# Designing a minibinder for a bacterial PTS EIIA type-4 domain-containing protein

Target sequence: MIPALIVCHGNLGEAYLEALAGIYGDASQMRAISNTGLSAAALAAAVAEGVDALGESGVIFTDYFGGSCATACLAQIVGRPGLHLISGVNLPTLLYYLAHRHELPAPALVRGIIHRGQNAIRELTPPSL

Starting binder: NLSQKEKDKLVEEFAKKLVELIKKDGFLPEEDLDEFIEFAKKYGSVKATKKALEKIDEALAGI

The two are predicted to dock like this:
């Protein structure tokens, strides 16, 4: 099983975990870290602990590419090729992760997560008749 | 040909430019972070890249 960590602004990570529990059921081995109320040093320490708990293979989800959550995670995974960072988290990415974390190796899991998340953003407005 | 020390210094200088941009503009454009990551992947040691990212992250505190 490939473990995961969520690092997001505000309450986004906890809200994702709550939604996942309601939709999928078992999200029990996922953690969320928020940057809210943390200095840069405190966030770095929290992320370091969370990333180390993943072990040699793992997936890290973050919200905004170019924000402090993303750069804090990047700093912790440099030189650790089994750890994968994915920005732009949405529910489809997290649901795909939960559905496949027991059966896919990390490279294939990450490719599927990215594909699913990008394809989930769709205009649903029907064409004019 | 650049030594690894010279390459790591360039990674550090690139990170300093991004820190100044963040302080001036209050955010880090995705394109600039992408360029840094690609540069550091090609040239930076693990230690220098991690240290540079920590400095960028400090400048982004709360962003």
């Amino acid at each position: 099983m490939i473990p995961a960590l969520i690092v997001c602004h505000g309450n986004l990570g906890e809200a994702y975990l709550e939604a996942l529990a309601g939709i999928y059921g078992d999200a029990s081995q996922m953690r969320a870290i928020s940057n809210t109320g943390l200095s840069a040093a405190a966030l770095a320490a929290a992320v370091a602990e969370g990333v180390d708990a993943l072990g040699e293979s793992g997936v890290i989800f973050t919200d905004y590419f170019g924000g402090s959550c993303a750069t804090a995670c990047l700093a912790q995974i440099v030189g650790r090729p089994g750890l994968h960072l994915i920005s732009g988290v949405n529910l489809p990415t997290l649901l795909y992760y939960l559905a496949h974390r027991h059966e896919l190796p990390a490279p294939a899991l990450v490719r599927g997560i990215i594909h699913r998340g990008q394809n989930a953003i769709r205009e649903l407005t029907p064409p004019s008749l | 040909n650049l030594s690894q020390k010279e390459k790591d210094k360039l990674v550090e200088e690139f990170a300093k430019k991004l820190v100044e941009l963040i302080k001036k503009d209050g955010f880090l454009p995705e394109e600039d972070l992408d360029e840094f990551i690609e540069f550091a992947k090609k040239y930076g040691s693990v230690k220098a890249t991690k240290k540079a990212l920590e400095k960028i992250d400090e400048a982004l505190a709360g962003i």

Every structure and binding effect described here was predicted by computation, not measured.

## Round 1: valine 46 to threonine

The predicted affinity of the valine 46 to threonine variant came out far behind that of the starting binder, the first reference. In the binder's third helix, Val46 had rested against Val78 and Gly79 in a target loop. Threonine is similar in shape but replaces a methyl group with a hydroxyl, which may suit that nonpolar spot poorly. The variant could not be placed reliably on the target, so this explanation remained tentative.

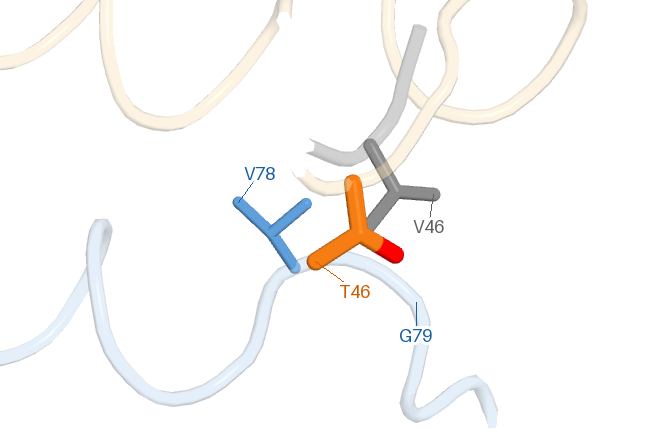
Valine 46 to threonine near the target's Val78 and Gly79, with the old side chain in gray, the new one in orange and target residues in blue. The close-ups each come from a single predicted structure, whose polar contacts are dashed; a bond that most other predictions lack is treated as absent in the text.

## Round 2: aspartate 34 to isoleucine

The aspartate 34 to isoleucine variant was predicted to be a weaker binder than the reference. Both side chains lay against the target's Phe65 from the binder's second helix, so the contacts did not explain the loss. An aromatic neighbor was evidently not reason enough to make this position hydrophobic.

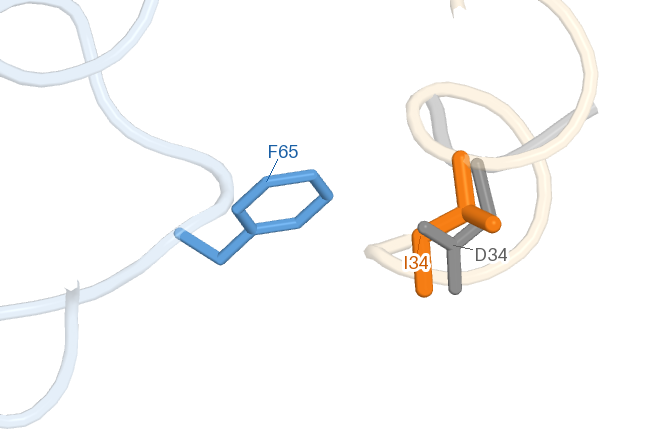
Aspartate 34 to isoleucine beside the target's Phe65.

## Round 3: aspartate 57 to alanine

According to the model, changing aspartate 57 to alanine probably raised affinity by a large margin. From the third helix, Asp57 had hydrogen-bonded to the target's Thr71 and the backbone of its Ala72. Alanine gave up those bonds but still touched both residues. The binder's Ile56 also reached target Thr71, while its Leu33 left that residue and its Lys50 lost a hydrogen bond to the backbone of target Ala75.

Stripping water from a carboxylate is costly, and the aspartate's bonds may not have repaid that cost. Alanine also favors a helix. This variant became the reference.

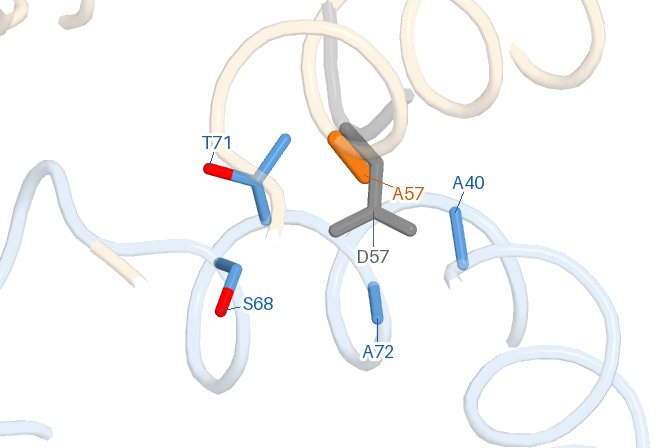
Aspartate 57 to alanine with the target's Ala40, Ser68, Thr71 and Ala72.

## Round 4: leucine 33 to alanine and leucine 60 to tyrosine

Pairing leucine 33 to alanine with leucine 60 to tyrosine gave a large loss of predicted affinity. In the second helix, Ala33 still touched the target's Phe65. In the third, Tyr60 added target Gly66 to the leucine's contacts with Gly67 and Ser68. However, the binder's Asp34 and Ile37 both lost target Phe65, and Ile37 also lost target Leu74. Either the smaller residue or the bulkier one could have unseated the second helix.

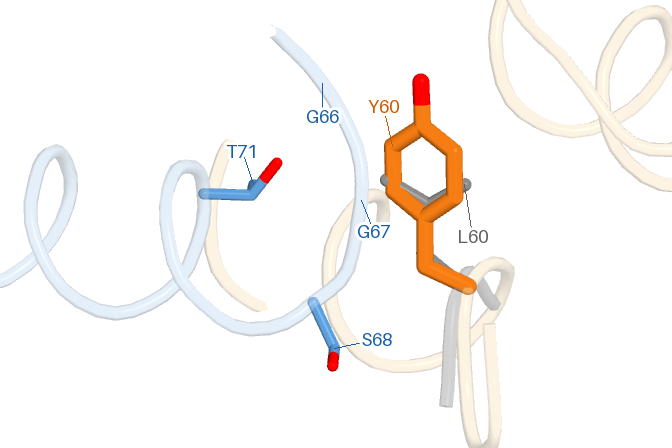
Leucine 60 to tyrosine with the target's Gly66, Gly67, Ser68 and Thr71.

## Round 5: leucine 53 to methionine

The binder with leucine 53 changed to methionine was expected to hold the target less tightly than the reference. This third-helix position met the target's Leu74 and Ala75 before and after, while the binder's Leu33 replaced its Ile56 against target Thr71. Methionine's flexible chain may have cost more to immobilize without reaching anything new.

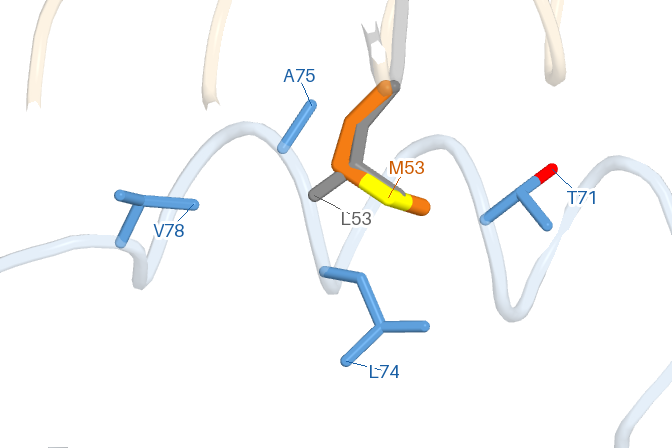
Leucine 53 to methionine with the target's Thr71, Leu74, Ala75 and Val78.

## Round 6: isoleucine 56 to leucine

This round examined isoleucine 56 to leucine, and predicted binding was essentially unaffected. The isoleucine had leaned on the target's Thr71 from the third helix, whereas leucine only grazed it. That contact seemed to contribute little, and the reference kept Ile56.

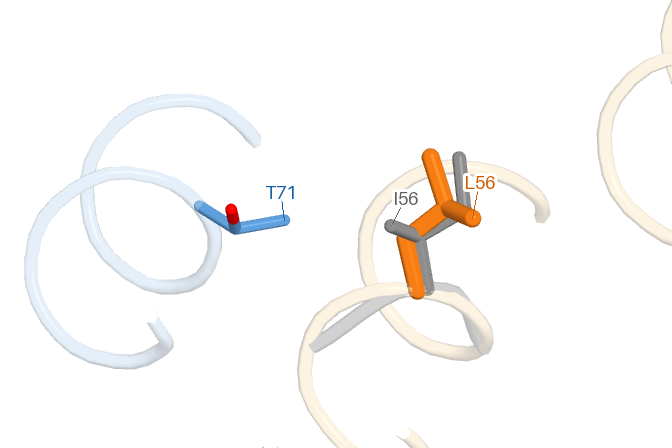
Isoleucine 56 to leucine beside the target's Thr71.

## Round 7: aspartate 34 to glutamate

Set against the reference, the aspartate 34 to glutamate variant came out about even in computed affinity. Glutamate preserved both the negative charge and the contact with the target's Phe65. Together with round 2, this suggested that polarity mattered more here than exact length. Asp34 stayed.

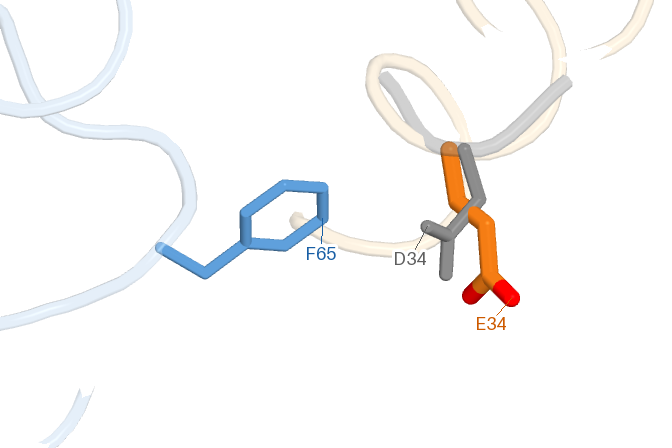
Aspartate 34 to glutamate beside the target's Phe65.

## Round 8: leucine 53 to alanine and glycine 62 to alanine

The variant combining leucine 53 to alanine with glycine 62 to alanine was modelled as a much weaker binder. Ala53 still touched the target's Leu74 and Ala75, though with less side chain to bury. In the binder's terminal loop, Gly62 had brushed target Asn35 and Ser68, but Ala62 made no lasting contact. Next to it, Ile63 lost its backbone hydrogen bonds to target His9 and Ser68.

The loop may have needed glycine's backbone freedom, or the helix may have missed leucine's bulk. The paired edits could not separate these explanations.

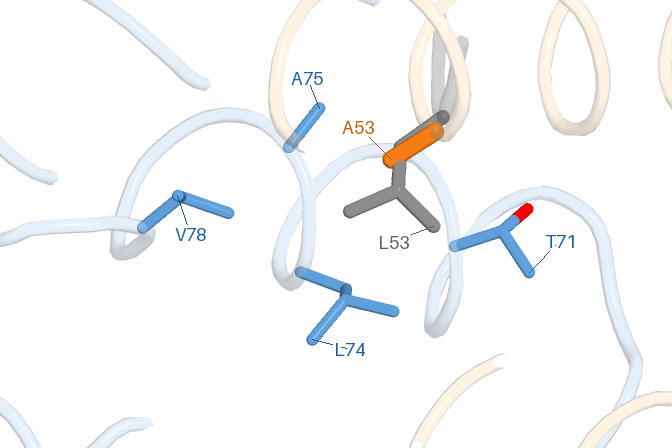
Leucine 53 to alanine with the target's Thr71, Leu74, Ala75 and Val78.

## Round 9: glutamate 54 to arginine

By the model's estimate, glutamate 54 to arginine probably lowered affinity sharply. In the third helix, Glu54 had only skimmed the target's Ala75 and Gln76. The edit reversed the charge and lengthened the side chain, but no dependable bound arrangement emerged to show which mattered. Light contact did not guarantee that a position was free to change.

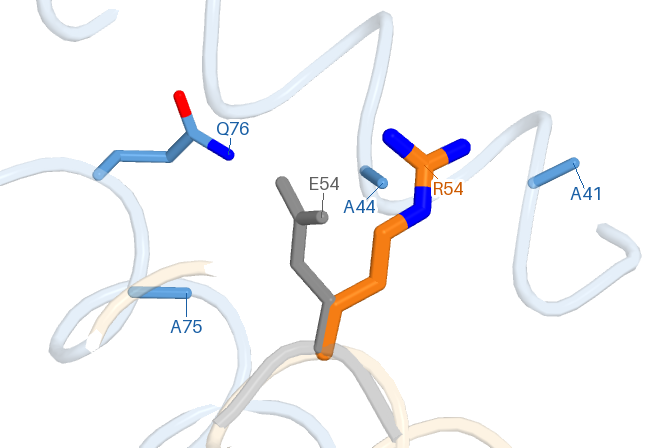
Glutamate 54 to arginine, overlaid on the earlier design's pose, with the target's Ala41, Ala44, Ala75 and Gln76.

## Round 10: leucine 53 to isoleucine

Leucine 53 to isoleucine left predicted affinity roughly level. Isoleucine kept the contacts with the target's Leu74 and Ala75. The binder's Lys50 regained its hydrogen bond to the backbone of target Ala75, while its Ile56 and Ala57 lost target Thr71 and Ala72, respectively. One branched hydrocarbon apparently served as well as the other, and Leu53 was retained.

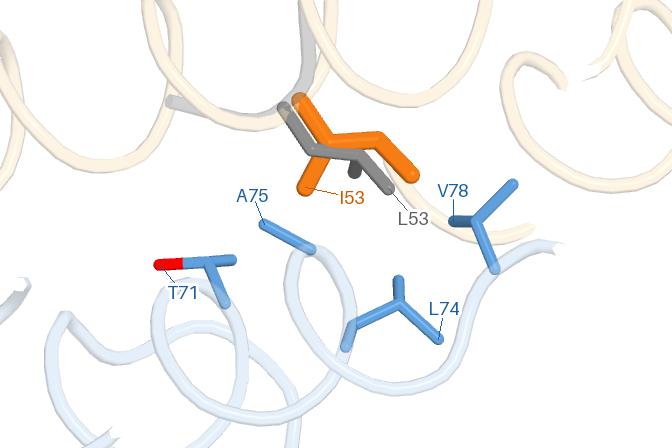
Leucine 53 to isoleucine with the target's Thr71, Leu74, Ala75 and Val78.

## Round 11: leucine 28 to phenylalanine and alanine 57 to glutamate

With leucine 28 changed to phenylalanine and alanine 57 to glutamate, the binder was expected to bind less strongly than the reference. In a binder loop, Phe28 made firmer contact with the target's Gly66 than leucine had. Glu57 reached target Ala40 as well as Thr71 and Ala72, while the binder's Leu60 lost target Gly67. Restoring a carboxylate at 57 may have revived the cost proposed in round 3, although the phenylalanine could also have been responsible.

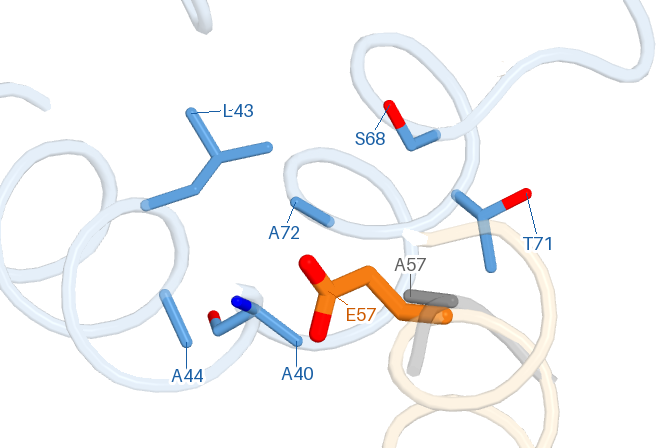
Alanine 57 to glutamate with the target's Ala40, Leu43, Ala44, Ser68, Thr71 and Ala72.

## Round 12: leucine 53 to tyrosine

This round examined leucine 53 to tyrosine, which enhanced predicted binding. Tyrosine kept the target's Leu74 and Ala75 and extended to its Val78, and the binder's Leu33 returned to target Thr71. A broad, rigid ring plausibly covered more of this nonpolar patch than leucine, isoleucine or methionine could. Tyr53 joined Ala57 in the new reference.

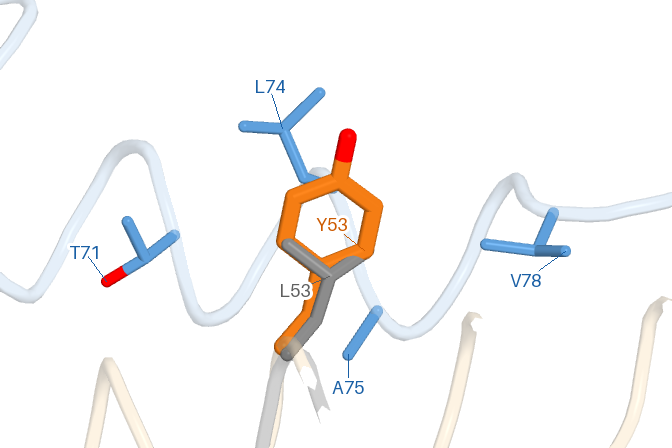
Leucine 53 to tyrosine with the target's Thr71, Leu74, Ala75 and Val78.

## Round 13: leucine 60 to asparagine

The computed affinity of the leucine 60 to asparagine variant came out about even with the reference. Leucine had nestled against the target's Gly67, Ser68 and Thr71. Asparagine instead hydrogen-bonded to Thr71 and the backbone of Gly66 and Gly67, and several contacts shifted elsewhere. Exposed backbone offers partners for an amide, so the new bonds may have offset the lost packing. The reference kept Leu60.

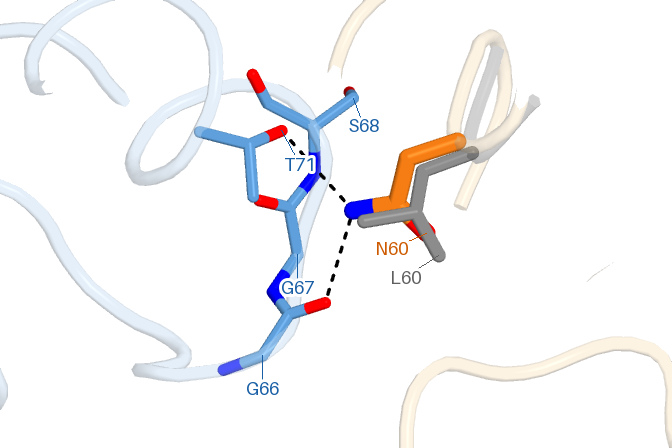
Leucine 60 to asparagine with the target's Gly66, Gly67, Ser68 and Thr71.

## Round 14: lysine 41 to alanine and alanine 61 to histidine

The variant carrying lysine 41 to alanine and alanine 61 to histidine was predicted to be a stronger binder. Position 41, in the second helix, had no persistent target contact in either form. In the terminal loop, Ala61 had only just reached target Ala40 and Ser68, whereas His61 settled against Ser39 and Ala40. The binder's Ile63 gained target Tyr64, although its Asp34 and Ile37 lost target Phe65 and its Leu33 lost target Thr71.

The histidine ring may have steadied the loop, but an indirect effect of Ala41 could not be excluded. Both edits entered the reference.

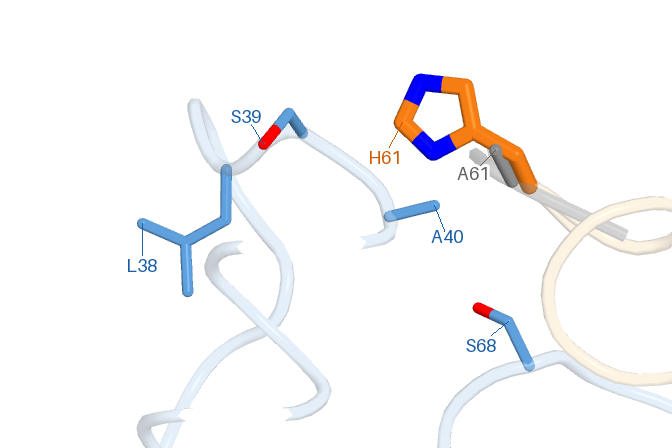
Alanine 61 to histidine with the target's Leu38, Ser39, Ala40 and Ser68.

## Round 15: leucine 28 to glutamine

In the model, leucine 28 to glutamine probably reduced affinity. Leucine had lightly touched the target's Tyr64, Phe65 and Gly66, while glutamine brushed only Gly66. The binder's Ile63 lost target Tyr64, though its Asp34 and Ile37 recovered target Phe65. Leucine may have suited the edge of this aromatic patch better than a polar amide did.

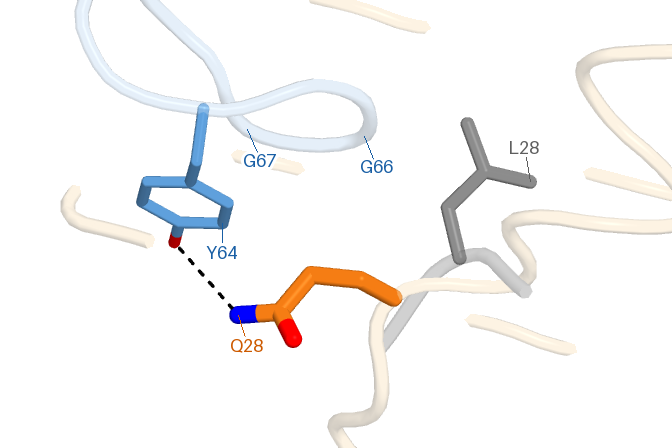
Leucine 28 to glutamine with the target's Tyr64, Gly66 and Gly67.

## Round 16: lysine 50 to leucine and leucine 60 to asparagine

Combining lysine 50 to leucine with leucine 60 to asparagine brought a large loss of predicted affinity. In the third helix, Lys50 had lain against the target's Ala75, but leucine made only glancing contact with Ala75 and Val78. Asn60 traded packing for hydrogen bonds to target Thr71 and the backbone of Gly66. Its neutral result in round 13 pointed toward Leu50 as the cause, although the reference had changed since then.

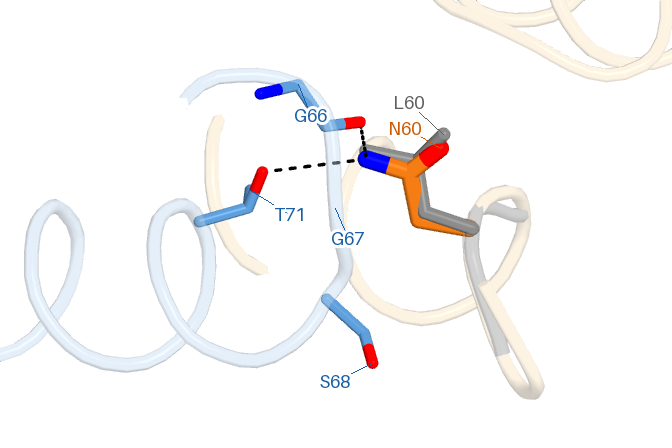
Leucine 60 to asparagine with the target's Gly66, Gly67, Ser68 and Thr71.

## The final design and the target's preferences

The best design was the reference from round 14, carrying Ala41, Tyr53, Ala57 and His61. Its interface was modelled with confidence, and its predicted binding was far stronger than that of the starting binder.

Final binder: NLSQKEKDKLVEEFAKKLVELIKKDGFLPEEDLDEFIEFAAKYGSVKATKKAYEKIAEALHGI

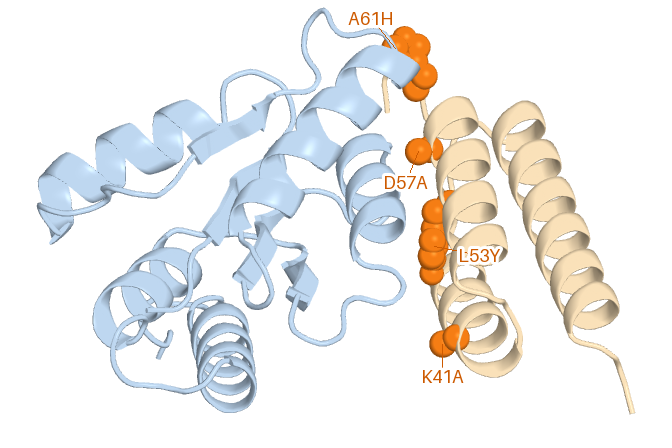
The final complex, with the target in pale blue, the binder in pale orange and side chains that differ from the start as orange spheres.

The predictions favored a largely nonpolar face on the binder's third helix: Val46 and Thr49 against target Val78, an aromatic Tyr53 spanning target Thr71, Leu74, Ala75 and Val78, and a small, uncharged Ala57 against target Thr71. Position 60 accepted leucine or, as a single edit, asparagine. From the second helix, Glu30 and Leu33 met target Phe65, and Ile37 met target Leu74. In the terminal loop, the backbone of Ile63 bonded to target His9 and Ser68, and His61, favored together with Ala41, covered target Ser39 and Ala40.

On the binder, the predictions argued against threonine at 46, arginine at 54, aspartate at 57, methionine at 53, isoleucine in place of an acid at 34, and glutamine at 28. Less certainly, since their replacements were tested only in pairs, they favored keeping Leu33, Lys50 and Gly62.